User: The target is a ribbon-helix-helix CopG domain-containing protein from unclassified Candidatus Omnitrophota.

Target sequence: MSVLSVRLSQEELNHIKKLAKENNADQSQAARQLINEGWEFHLLCMYREGEISLGSLANELKIPLSSAIDFLGKIGVAAPLEYEDYLQGLDLLK

Starting nanobody, numbered sequentially: QVQLVESGGGLVQAEGSLRLSCLVSGDIFSIAALGWYRQAPGKQREFVARISPLGSTLYADSVRGRFTISKDNSKKTLYLQMGSLQPEDTAVYYCRLEYLRSYWGQGTQVTVSS

Predicted complex (target, then binder):
């Protein structure tokens, strides 16, 4: 476990406090949840923009490729269009 | 109709291990956040562990290093592997599924004898 010190706005702190209360968890746990889920959202954005492949997304998330495919299909995230697109070919495999 | 059914609870000696399962009906399992909570007699229900839809994990400090949350999307099952159990871990354990709202199981009793 490492320490990183940051200054937070009042609004940012209030979000952490609200989440902690909603989940009956402490503020440290709430902050870690937001960081982890923010990172996951960032990776999804990189995938959608074609910056990383589907395989790289699954690897970075440390989940099976099949789980990444299932998740993306259920939330409706479109694969990047064109340009040697690493669309794992949900359409191509069908 | 989302339903959550916990199993795997029971009586175990201190320092022992136990694996809880939570079987979830419904198509939202893989896109939901999932978690375990516990409630000891006379106490409020407290957070134990959480796994995000995309696999990141979070643990209460009291169980970090001893418990492991995991899931199997194909079986629609959430797991909690509990090791190095202590009497203080005695509680009813509940699984929670979060997707637009929270869904809760009925709970499974874990009792750790000294």
């Amino acid at each position: 476990m490492s320490v990183l010190s940051v200054r937070l706005s009042q609004e940012e702190l209030n979000h952490i406090k609200k989440l902690a209360k909603e989940n009956n968890a402490d503020q440290s746990q709430a902050a870690r949840q937001l960081i982890n889920e923010g990172w996951e959202f960032h990776l999804l954005c990189m995938y959608r923009e074609g910056e990383i492949s589907l395989g790289s997304l699954a690897n970075e998330l440390k989940i099976p490729l099949s789980s990444a495919i299932d998740f993306l299909g259920k939330i409706g995230v479109a694969a990047p269009l064109e340009y040697e697109d690493y669309l794992q070919g949900l359409d191509l495999l069908k | 109709q989302v339903q959550l059914v916990e199993s795997g609870g029971g009586l175990v000696q201190a320092e022992g291990s136990l694996r809880l399962s939570c079987l979830v009906s419904g198509d939202i399992f893989s896109i939901a956040a999932l978690g375990w909570y516990r409630q000891a007699p006379g106490k409020q229900r407290e957070f134990v562990a959480r796994i995000s839809p995309l696999g990141s994990t979070l643990y209460a400090d009291s169980v970090r290093g001893r418990f492991t949350i995991s899931k199997d999307n194909s079986k629609k099952t959430l797991y909690l592997q509990m090791g190095s159990l202590q009497p203080e871990d005695t509680a009813v354990y509940y699984c929670r599924l979060e997707y637009l709202r929270s869904y809760w199981g009925q709970g499974t009793q874990v009792t750790v004898s000294s």

Model: Every structure and outcome here comes from computation rather than laboratory measurement.

User: Does P53A with T57V leave the nanobody's binding intact?

Model: Yes, and it is predicted to improve it, so this becomes the parent. In CDR2, A53 packs against the target's F71 as proline did, while V57, like threonine, only grazes the target's N36. These similar contacts don't explain the gain, and neither mutation can be credited alone.

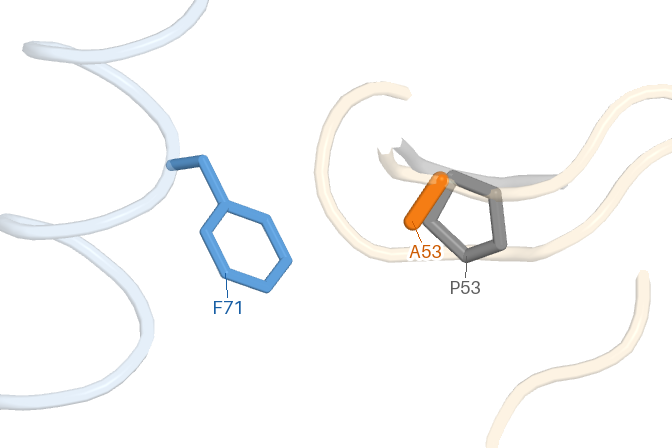
P53A beside the target's F71, with the old side chain gray, the new one orange and target residues blue. Only one of the repeated predictions is pictured each time, with dashes for its possible hydrogen bonds; some don't hold up in repeat predictions, and the text doesn't count them.

User: Is binding better after L100R, or not?

Model: Better, the model predicts, and R100 is carried forward. Neither leucine nor arginine at this CDR3 position holds a steady target contact. Framework Y37 gains packing against the target's N23, so the benefit may be indirect.

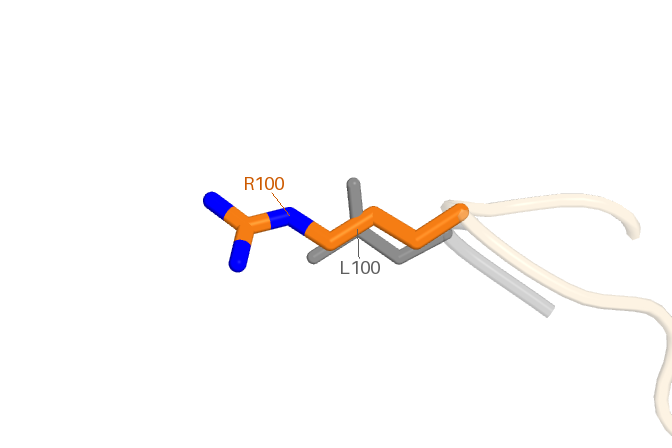
L100R, with no target residue close enough to draw.

User: What is the expected effect of S52I?

Model: It is expected to diminish binding sharply. The parent's S52, in CDR2, packs against the target's E37 and hydrogen-bonds to its E40. With isoleucine, no reliable pose emerges, plausibly because a bulkier, nonpolar side chain fits poorly beside these carboxylates.

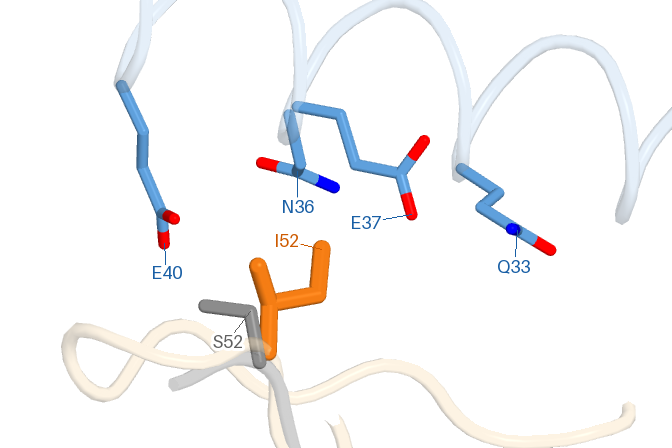
S52I with the target's Q33, N36, E37 and E40.

User: Does S52N leave binding intact?

Model: No, predicted binding is badly impaired, and the model cannot place the nanobody with confidence. Asparagine can donate hydrogen bonds as serine does, so polarity alone seems insufficient beside the target's E40.

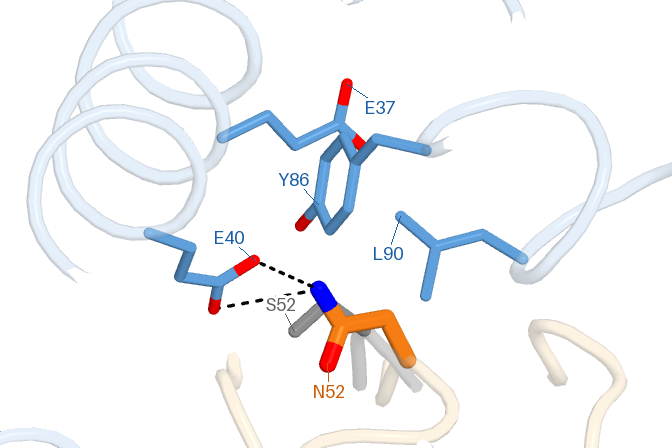
S52N with the target's E37, E40, Y86 and L90.

User: Is binding better after E98K?

Model: No, it is computed to be much worse. E98 in CDR3 only brushes the target's N23, and lysine makes no lasting contact. So small a change doesn't explain the drop, though reversing the charge might disturb the loop.

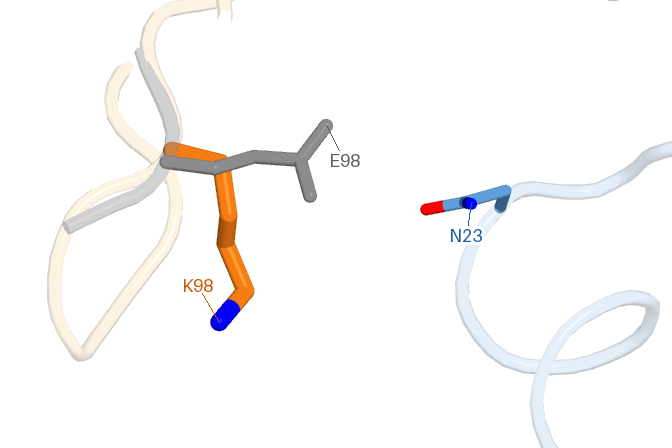
E98K near the target's N23.

User: What should I expect from D27N with G55K?

Model: Weaker predicted binding. In CDR1, D27 has a backbone hydrogen bond to the target's K74, which N27 hardly reaches. In CDR2, G55 skims the target's E40 and I63, whereas K55 packs on I63, and neighboring S56 loses its packing on the target's N36. Either mutation could be responsible.

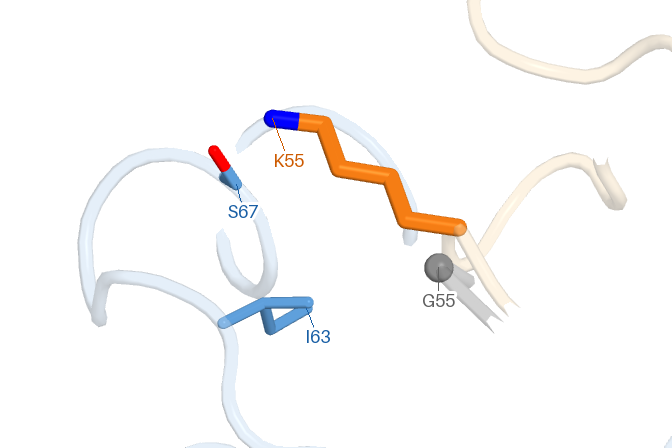
G55K with the target's I63 and S67.

User: Does binding survive R50Y intact?

Model: No, the prediction is that it suffers. R50 in CDR2 packs on the target's Q33 and forms a salt bridge with its E37. Tyrosine keeps the packing and hydrogen-bonds to E37, but a neutral hydroxyl is probably a poorer partner than a positive charge.

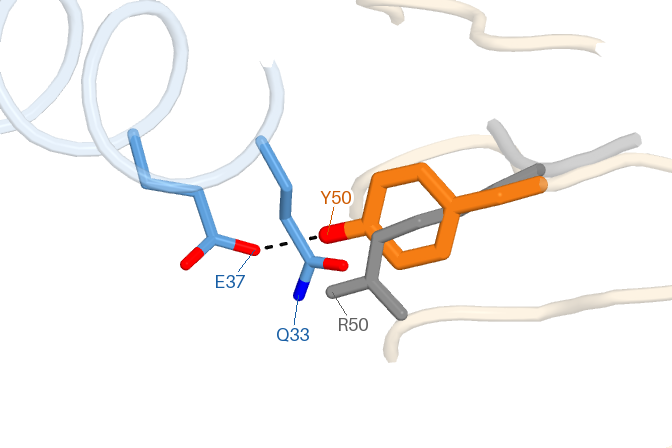
R50Y with the target's Q33 and E37.

User: Is binding better after Y59E, or not?

Model: Not better; it is about the same in the model, and the parent stays. Tyrosine and glutamate at this CDR2 position both make only glancing contact with the target's R32, and no salt bridge forms.

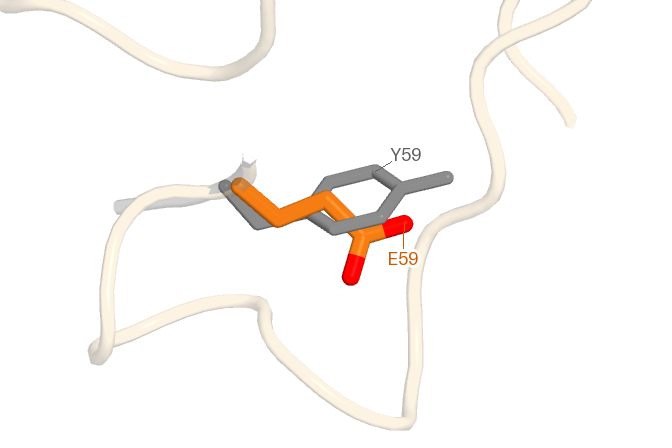
Y59E, with no target residue near enough to show.

User: And the expected effect of Y59D?

Model: Essentially none is expected, so Y59 remains. Aspartate also just grazes the target's R32, suggesting that this position is too peripheral to use that charge.

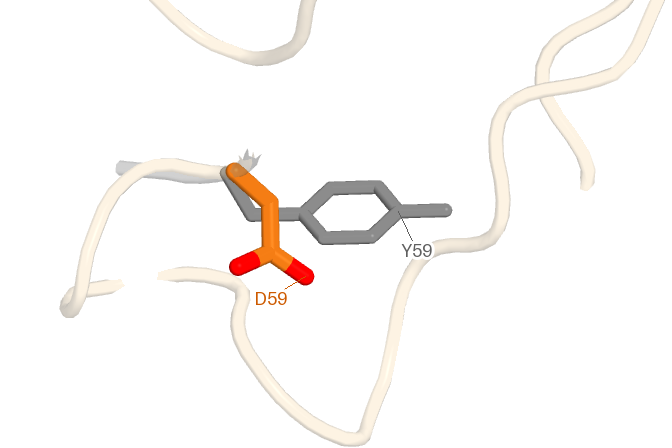
Y59D, with no target residue within drawing range.

User: Does S56Y with V57I leave binding intact?

Model: No, it is predicted to impair it severely. S56 packs on the target's N36 and hydrogen-bonds to its E40 through both backbone and side chain. Tyrosine packs against both residues but loses those bonds. I57 drops valine's faint touch on N36, and the nanobody's D27 loses its bond to the target's K74. The missing E40 bonds are a likely cause, though the mutations aren't separated.

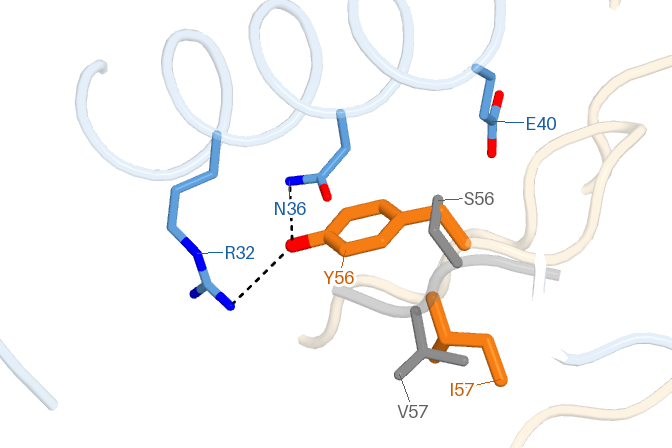
S56Y and V57I with the target's R32, N36 and E40.

User: Is binding better after S52V?

Model: No, the prediction is far worse, with no trustworthy pose. Valine is only modestly larger than serine, but it is branched and has no hydroxyl for the target's E40, and both may count against it.

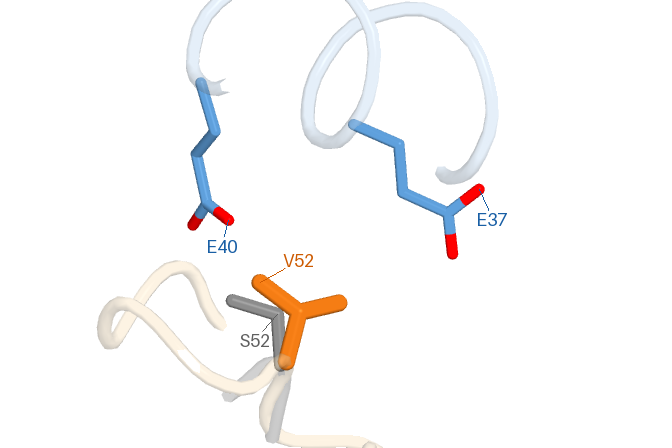
S52V with the target's E37 and E40.

User: What is L58D expected to do?

Model: It is expected to enhance binding, and it joins the parent. L58 in CDR2 lies against the target's Q29, R32 and Q33. Aspartate keeps only the R32 packing but adds a salt bridge to it. The nanobody's D61 gives up its own bridge to R32, while R50 gains a hydrogen bond to Q33. This polar patch seems to suit a carboxylate better than a hydrophobic side chain.

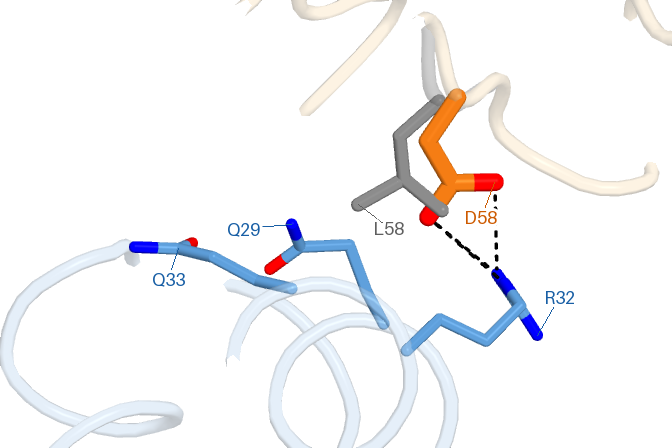
L58D with the target's Q29, R32 and Q33.

User: Does L54P leave binding intact?

Model: No, modelled binding falls steeply, and no dependable pose is found. L54 in CDR2 nestles against the target's E40, L44, L61 and F71, a largely hydrophobic patch. Proline probably can't fill that space and may also distort the loop.

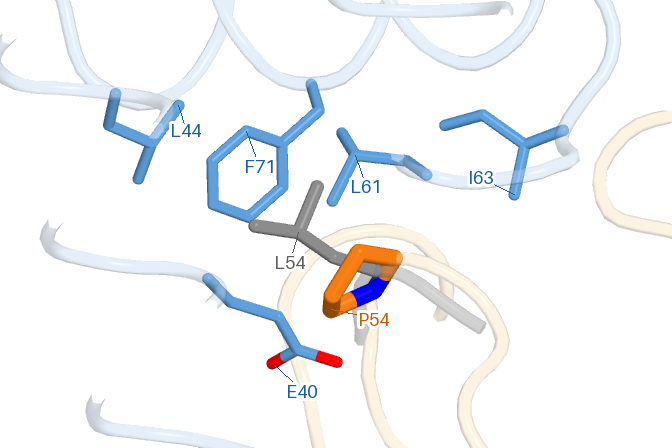
L54P laid onto the parent's pose, with the target's E40, L44, L61, I63 and F71.

User: With D58 in the parent, is binding better after S52N?

Model: No, it is again predicted to be much worse. This round yields a pose, in which N52 keeps serine's hydrogen bond to the target's E40. However, the nanobody's L54 loses its packing on the target's L44. S56 loses its side-chain bond to E40 and trades packing on the target's N36 for a hydrogen bond. The larger residue appears to unsettle its neighbors.

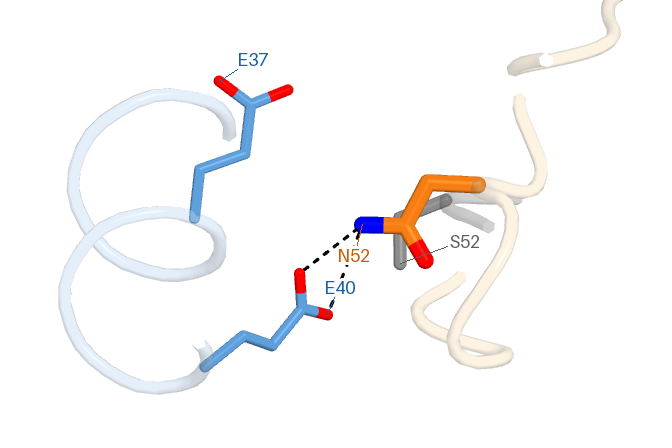
S52N with the target's E37 and E40.

User: What is the expected effect of S52Y?

Model: A large loss of predicted binding. The serine bonded to the target's E40 gives way to a bulky ring, and the pose becomes uncertain. Every replacement tried here is bigger than serine, which points to limited room.

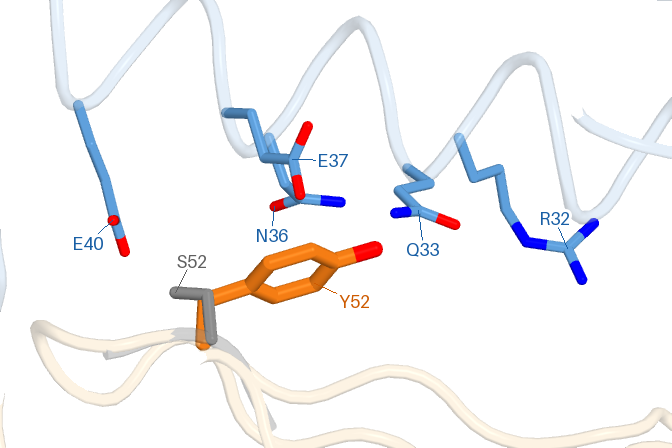
S52Y with the target's R32, Q33, N36, E37 and E40.

User: Does L54S leave binding intact?

Model: No, it is computed to weaken it greatly, leaving no convincing pose. Serine lacks proline's backbone constraint, so the likely shared problem is losing leucine's hydrophobic bulk against the target's L44, L61 and F71.

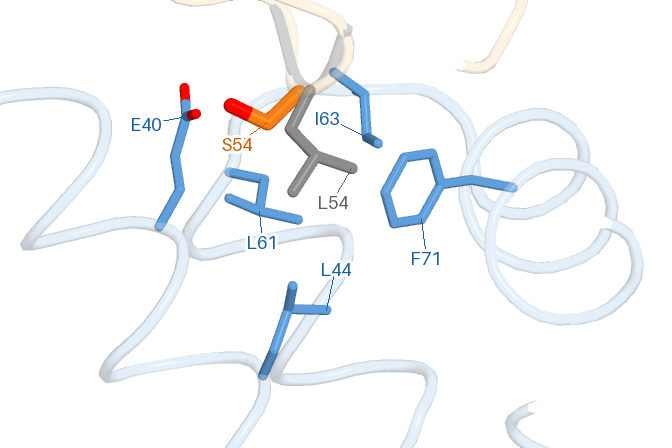
L54S laid onto the parent's pose, with the target's E40, L44, L61, I63 and F71.

User: Which design is best overall?

Model: The one carrying P53A, T57V, L58D and L100R. It is predicted to bind far better than the starting nanobody, with moderate confidence in the modelled interface.

Its sequence is: QVQLVESGGGLVQAEGSLRLSCLVSGDIFSIAALGWYRQAPGKQREFVARISALGSVDYADSVRGRFTISKDNSKKTLYLQMGSLQPEDTAVYYCRLEYRRSYWGQGTQVTVSS

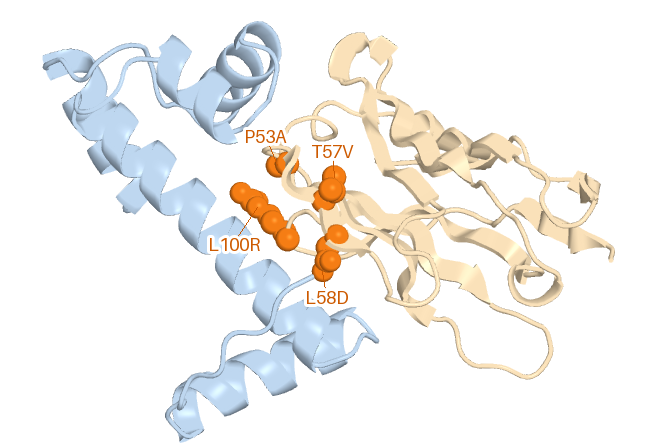
The whole final complex, with the target pale blue, the nanobody pale orange and side chains that differ from the start as orange spheres.

User: What does this target want from a binder?

Model: The predictions favor an interface built around CDR2. They favor leucine at 54 for the target's hydrophobic L44, L61 and F71, and a small serine at 52 for its E40, probably with serine at 56 too. Complementary charges help: R50 for the target's E37, and D58 for its R32.

Around that core, the nanobody's S30 hydrogen-bonds to the target's D70 and K74, and I31 and A53 pack on its F71. The nanobody's Y37, R45, F47 and R96 hold the target's N23 to A25 and Q29. Apart from A53, these go unmutated, so their preferences are unknown. The predictions also favor E98 and R100 in CDR3 despite little direct contact, while position 59 tolerates acidic residues without benefit.

They argue against larger residues at 52, proline or serine at 54, tyrosine at 50, lysine at 98, and the pairs D27N with G55K and S56Y with V57I.